# Substitutions in a nanobody against Helicobacter TsaE

The target was the tRNA threonylcarbamoyladenosine biosynthesis protein TsaE from Helicobacter.

Target sequence: MRANLDELDKVAAAILKDDFKGVVLLKGVVGSGKTTLVQACLKHLGLDIQATSPTFSLMHAYSESVFHYDFYMRDLEACLELGMLECLLEKGIHFVEWGDEKLEKILKKYDLAIKVVEIKTESTSRFYTIKIA

Starting nanobody (VHH), numbered sequentially rather than by an antibody scheme: QVQLQESGGGLVQAGGSLRLSCAASGTISRRNVRGWYRQAPGKEREFVATISRSGSTYYADSVKGRFTISRDNAKNTVYLQMNSLKPEDTAVYYCAVVDWSRQLNIYWGQGTQVTVSS

Here is the predicted structure of the unmutated complex.
Amino acid sequence: MRANLDELDKVAAAILKDDFKGVVLLKGVVGSGKTTLVQACLKHLGLDIQATSPTFSLMHAYSESVFHYDFYMRDLEACLELGMLECLLEKGIHFVEWGDEKLEKILKKYDLAIKVVEIKTESTSRFYTIKIA
Amino acid sequence: QVQLQESGGGLVQAGGSLRLSCAASGTISRRNVRGWYRQAPGKEREFVATISRSGSTYYADSVKGRFTISRDNAKNTVYLQMNSLKPEDTAVYYCAVVDWSRQLNIYWGQGTQVTVSS
Repeated sequence: MRANLDELDKVAAAILKDDFKGVVLLKGVVGSGKTTLVQACLKHLGLDIQATSPTFSLMHAYSESVFHYDFYMRDLEACLELGMLECLLEKGIHFVEWGDEKLEKILKKYDLAIKVVEIKTESTSRFYTIKIA
Repeated sequence: QVQLQESGGGLVQAGGSLRLSCAASGTISRRNVRGWYRQAPGKEREFVATISRSGSTYYADSVKGRFTISRDNAKNTVYLQMNSLKPEDTAVYYCAVVDWSRQLNIYWGQGTQVTVSS
């Protein structure tokens, strides 16, 4: 779906429809708007909190059931060494920036609901692809 | 407010075994992983093993097959069984709680020395 920055509420609603619980893998290049989309999702959930990418801290919890991860600075093996899989298996909504297909394959073994959201920048808008994995 | 106490370190000959214990006290959230890390003189602290609340384990390649992490939830204690010890296993061993209730926080014990003589 195509959306401008002022239309992100529609993208968030599509991602979170039907009371989605599970992992949202956010894909896109640096500056594609992954964290901005997380902010829109938090607003859709009724959370009045600023989204910031946890690039250095690895993970932020915005509530008892909404989590945000950034694996840019670490590979999957390092995250497993910190027990991050157990955190991702917690009930709730998990927004993951910089996850990869290896993480996706691991999560599929645990019968988790996974959505892959790909963001492609166009001249005046962005194109959002939402896939159920 | 988590306090961690390691015990069981000491001097052992190569090929020998040691069992480390880490008792935890204070408040630990249910969202945690327990682990062991080690630091040899002049080196960075490195990962050894973790165990989740449900008992899932993960090991560094250098210790797979020789070390076993386990936990006793009733005693709030984790263990590291170290078999077939080598001189390169010589280090201070730290237990840790990796807590992710709000953000990632790591609580460390004070460490216990393990020395493996050839």

All complexes described here were computer models, and every binding outcome was predicted from them rather than measured.

## Step 1: S54E

S54E left predicted affinity about the same. In the binder's CDR2, Ser54 had only grazed target Glu86, and glutamate brought a second negative charge close to that residue. Any repulsion apparently cost little, but nothing was gained, and the starting design remained the incumbent.

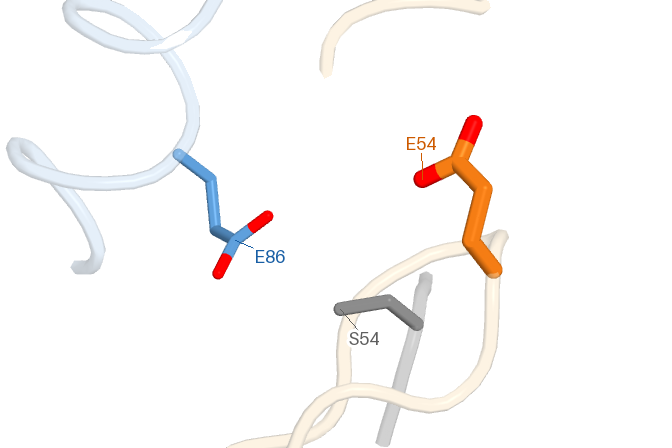
S54E beside target Glu86, with the old side chain in gray, the new one in orange and the target in blue. Throughout, dashed lines are the polar contacts of just the one model drawn; the text goes by what most predictions agree on, which may be fewer bonds.

## Step 2: L104M

With L104M in CDR3, the nanobody was predicted to bind more tightly. Leu104 had rested against target Leu58; methionine kept that contact and added a backbone-to-backbone hydrogen bond with target Ser57. Elsewhere, binder Thr50 came against target Glu81 and hydrogen-bonded to its backbone. The flexible, unbranched methionine may have let the main chain settle more favorably while preserving a nonpolar contact. This variant became the incumbent.

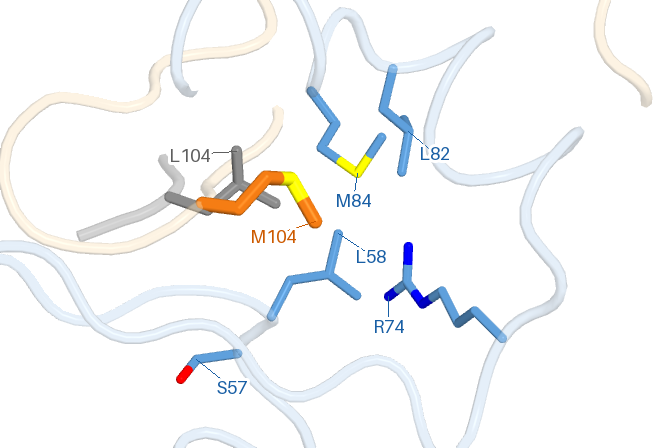
L104M with target Ser57, Leu58, Arg74, Leu82 and Met84.

## Step 3: Q103E

Q103E was predicted to be harmless but of no benefit. Glutamine and glutamate, which are similar in shape, both lay against target Ser57, and the new charge found no salt-bridge partner. Binder Thr50 lost its packing against target Glu81. The incumbent was retained.

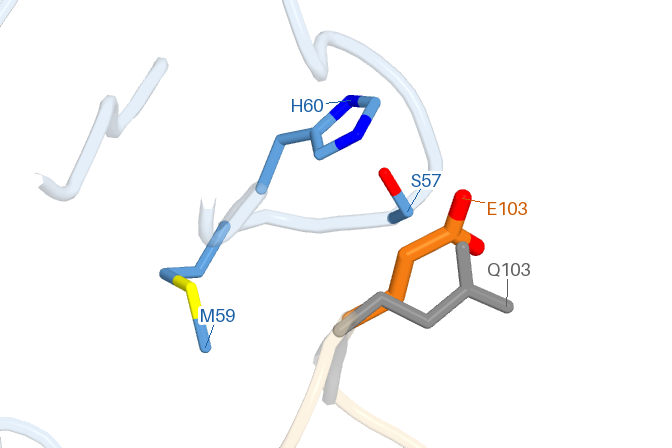
Q103E near target Ser57, Met59 and His60.

## Step 4: S101K+M104A

S101K+M104A made the modelled interaction far weaker. Binder Ser101 had lightly brushed target Met59 and Ala61, while Met104 had engaged target Ser57 and Leu58. The variant could not be placed reliably on the target, so its contacts could not be read. A long, charged lysine might have fitted poorly, or alanine might have given up useful packing; this step could not separate the two. Both were discarded.

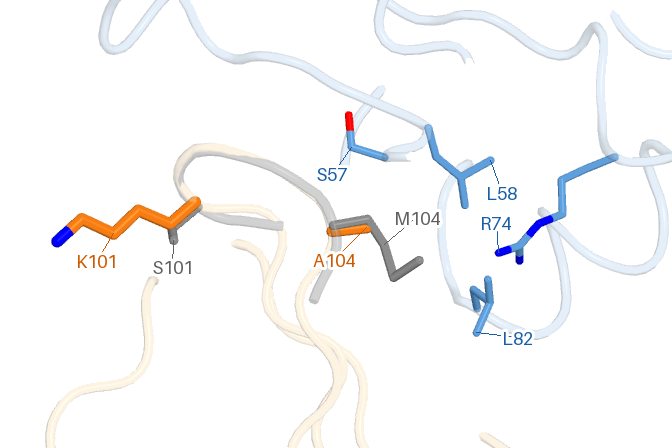
S101K+M104A with target Ser57, Leu58, Arg74 and Leu82.

## Step 5: Y58R

Predicted affinity decreased with Y58R in CDR2. Like the tyrosine, arginine lay against target Leu80, and it added a salt bridge to target Glu77. Binder Ile106 also gained contact with target Leu82, but binder Thr50 lost its hydrogen bond and packing with target Glu81. The new ion pair apparently could not replace the fit of an aromatic ring against this helix. The incumbent kept Tyr58.

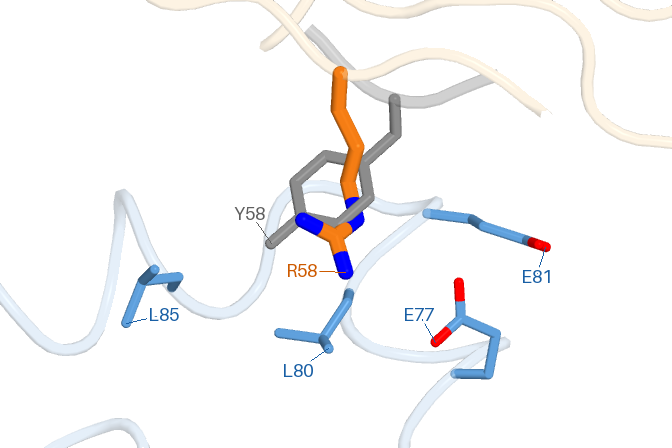
Y58R beside target Glu77, Leu80, Glu81 and Leu85.

## Step 6: S101L

S101L was predicted to be very harmful. Serine had only skimmed target Met59 and Ala61, yet with leucine no dependable bound arrangement emerged. A bulky nonpolar side chain may not have fitted beside this target strand, which suggested that lysine alone could have caused the loss in step 4. The substitution was rejected.

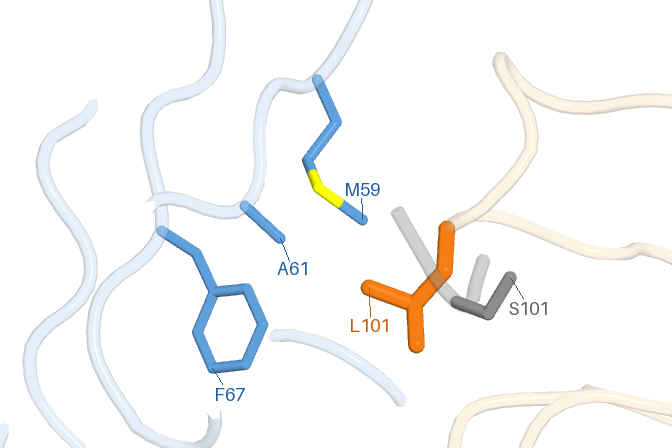
S101L with target Met59, Ala61 and Phe67.

## Step 7: V98T

The V98T variant was predicted to bind more weakly. Both side chains at this CDR3 position touched target Leu82, but threonine replaced a methyl group with a hydroxyl, probably a poorer neighbor for leucine. Binder Ser52 gained a hydrogen bond to target Glu86, while binder Thr50 lost its packing against target Glu81. Val98 stayed.

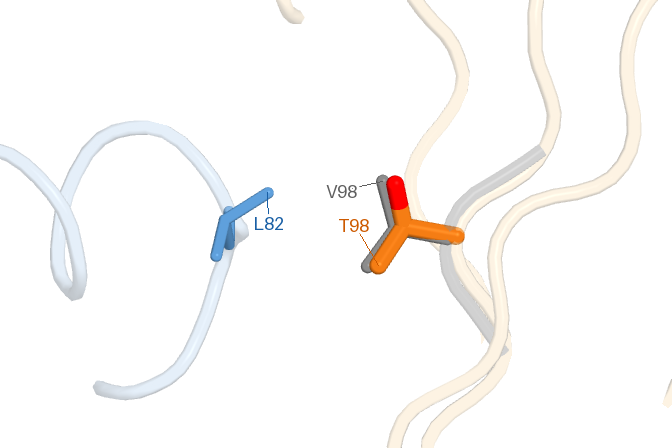
V98T next to target Leu82.

## Step 8: S56R+Q103E

Predicted affinity increased with S56R+Q103E. In CDR2, Ser56 had scarcely reached target Glu86. Arginine formed a salt bridge with it, lay along target Leu85 and Tyr110, and hydrogen-bonded to that tyrosine. Binder Glu103 touched target Ser57 as glutamine had.

Because Q103E alone had been neutral, the gain probably came from Arg56, whose long stem and charged tip suited a patch that was partly nonpolar and partly acidic. Both substitutions entered the incumbent.

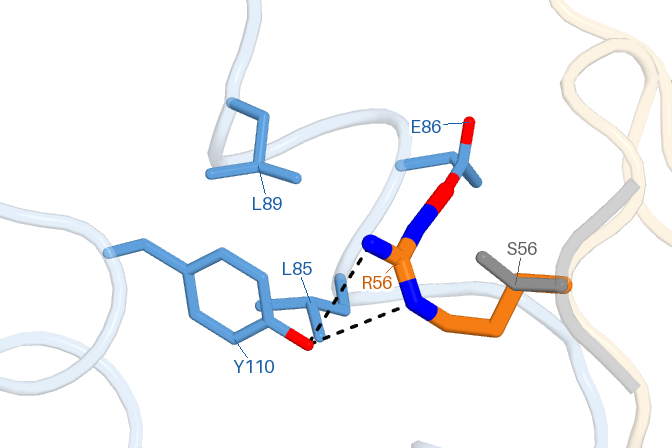
S56R among target Leu85, Glu86, Leu89 and Tyr110.

## Step 9: Y58R

Y58R, applied to the new incumbent, was inferior by the score. Binder Tyr58 had contacted target Leu80 and Glu81, whereas arginine kept only Leu80 and this time formed no salt bridge. Among other shifts, binder Arg30 and Arg31 lost their salt bridges to target Glu90, and Arg31 paired with target Glu64. A loss in both backgrounds strengthened the case for tyrosine, which was retained.

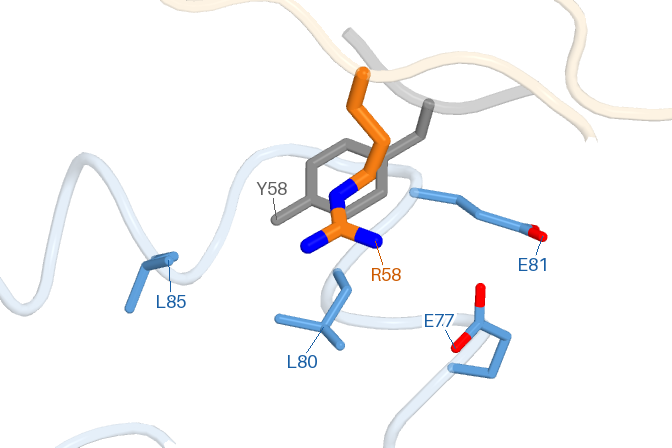
Y58R with target Glu77, Leu80, Glu81 and Leu85.

## Step 10: R31G+E103K

R31G+E103K sharply decreased predicted affinity. In CDR1, Arg31 had lain against target Phe67 and formed a salt bridge with target Glu90; glycine hardly reached Glu90. Binder Lys103 only grazed target Ser57 and Met59, and binder Arg56 lost contact with target Leu85. Removing the arginine side chain was a plausible cause, but the charge reversal in CDR3 could also have contributed. Neither substitution was kept.

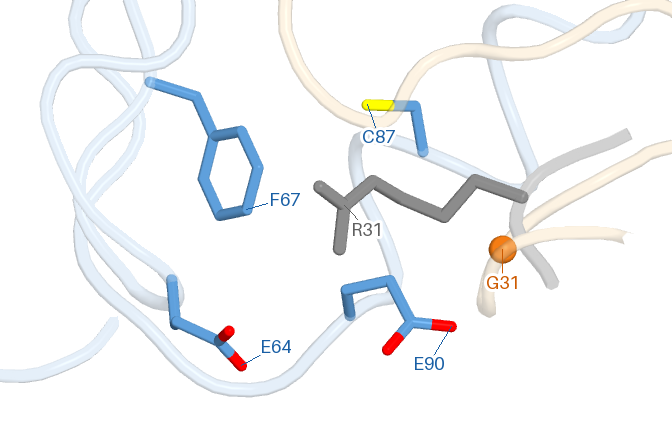
R31G near target Glu64, Phe67, Cys87 and Glu90.

## Step 11: R30K+S101N

R30K+S101N left the modelled interaction about as strong as before. Binder Lys30 did not maintain arginine's salt bridge to target Glu90, and Asn101, like serine, only brushed target Met59 and Ala61. Binder Arg31 gained contact with target Cys87, while Met104 lost its hold on target Ser57 and Leu58. The contacts did not explain why these losses cost so little. At least in this pairing, position 101 tolerated a compact polar residue. The incumbent stood.

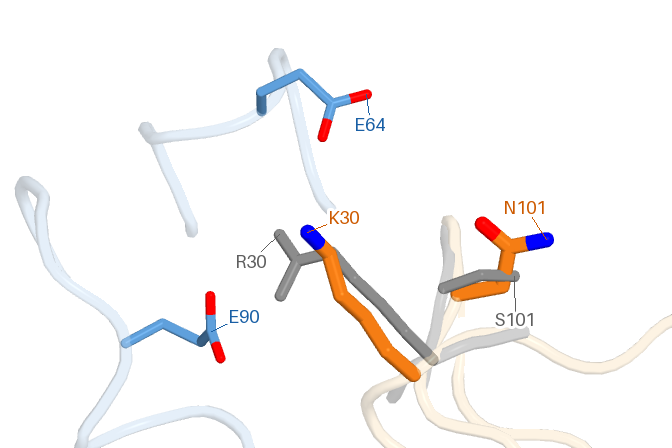
R30K+S101N with target Glu64 and Glu90.

## Step 12: S54G

S54G was predicted to be harmless. In this incumbent, binder Ser54 hydrogen-bonded to target Glu86, whereas glycine made no lasting contact. The bond seemed dispensable, perhaps because binder Arg56 already engaged the same glutamate. With no gain, the substitution was not carried forward.

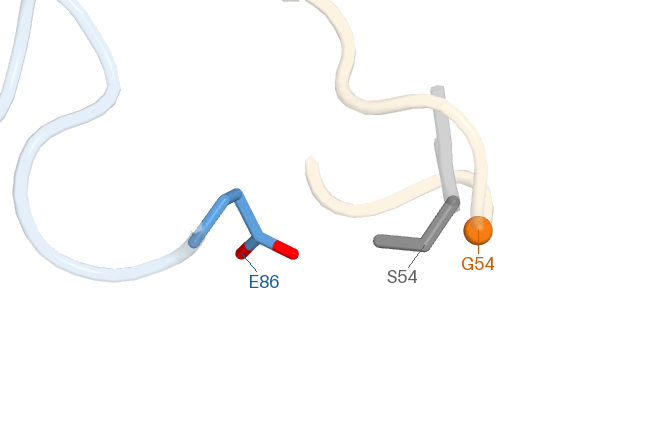
S54G beside target Glu86.

## Step 13: T50I

Predicted affinity was essentially unchanged by T50I. Isoleucine lacked the hydroxyl of binder Thr50, lost its hydrogen bond to the backbone of target Glu81, and only skimmed the target from Leu80 to Gly83. Among several rearrangements, Tyr37 of the binder framework bonded to the Glu81 backbone instead, which may have compensated. The incumbent kept Thr50.

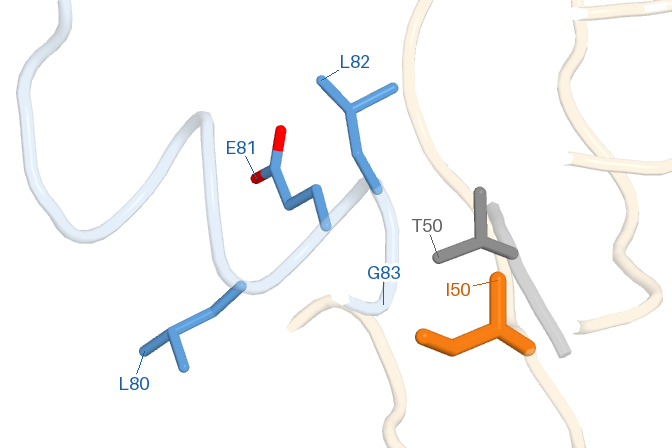
T50I with target Leu80, Glu81, Leu82 and Gly83.

## Step 14: S52N

The modelled interaction got weaker with S52N. Binder Ser52 had rested against target Glu86, and asparagine kept that contact while adding a hydrogen bond. However, binder Ser54 lost its own bond to Glu86, and binder Arg31 lost its salt bridge to target Glu90. The same losses had accompanied the neutral T50I, so they did not readily explain the outcome; the larger side chain may simply have fitted less well. Ser52 was retained.

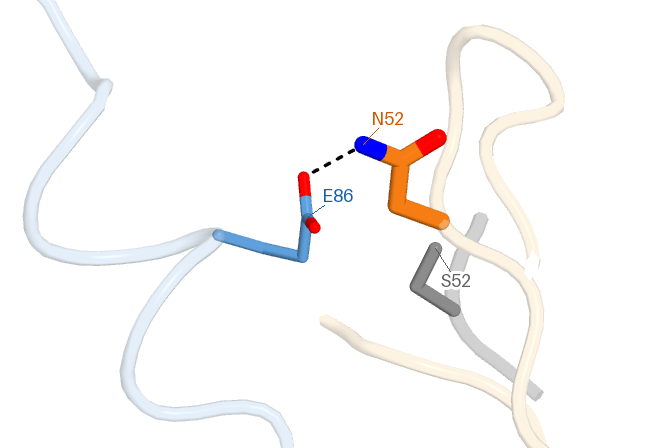
S52N next to target Glu86.

## Step 15: R34M

R34M in CDR1 was predicted to be helpful. Neither arginine nor methionine made a persistent contact with the target. Elsewhere, binder Trp100 gained a hydrogen bond to the backbone of target Gly83, binder Arg31 met target Cys87, and binder Ser54 lost its bond to target Glu86. The benefit was presumably indirect, perhaps through the way the binding loops were supported, although the contacts did not establish a mechanism. This variant became the incumbent.

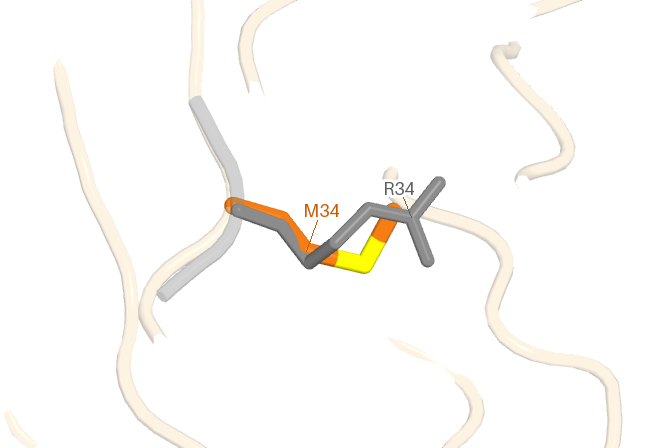
R34M, with no target residue close enough to be drawn.

## The final design: R34M+S56R+Q103E+M104 from L104M

The best design overall carried R34M+S56R+Q103E+L104M. It was predicted to bind far more tightly than the starting nanobody, and its interface was modelled with confidence.

Final sequence: QVQLQESGGGLVQAGGSLRLSCAASGTISRRNVMGWYRQAPGKEREFVATISRSGRTYYADSVKGRFTISRDNAKNTVYLQMNSLKPEDTAVYYCAVVDWSREMNIYWGQGTQVTVSS

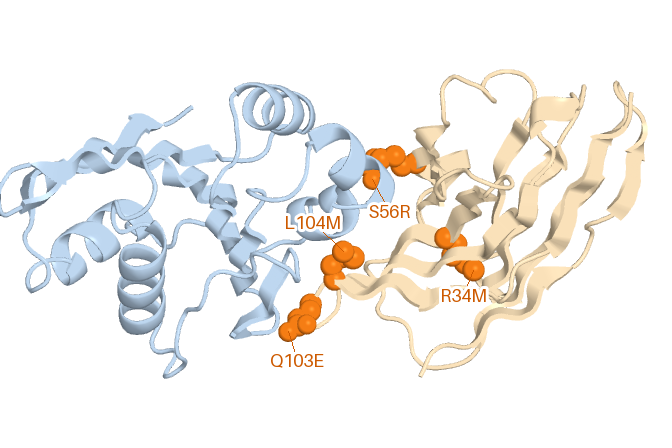
The whole final complex, with the target in pale blue, the binder in pale orange and the side chains that differ from the start as orange spheres.

## What the predictions favored against TsaE

The favored designs covered a nonpolar target patch with CDR3. Binder Trp100 lay among target Leu58, Met59, Tyr69, Leu82, Gly83, Met84 and Cys87 and hydrogen-bonded to the target backbone, although no substitution tested its importance. Binder Val98 and Ile106 met target Leu82, and Met104 met target Leu58. Valine was preferred to threonine at 98, and methionine to leucine at 104. The main chain of binder Arg102 paired with that of target Ala61.

Around this patch, the predictions favored side chains that offered packing as well as polarity. Binder Arg56 paired with target Glu86, and Tyr58 lay against target Leu80 and Glu81. Binder Arg31 covered target Phe67, Cys87 and Glu90, while the salt bridge from binder Arg30 to Glu90 appeared less essential. Away from direct contact, methionine was preferred to arginine at binder position 34.

The predictions argued for keeping binder position 101 compact and polar, and for avoiding asparagine at 52, arginine at 58 and the pairs R31G+E103K and S101K+M104A. Positions 50 and 54 tolerated the substitutions tried. An added salt bridge or hydrogen bond was not enough to raise predicted affinity; it seemed to help only when the surrounding fit was preserved.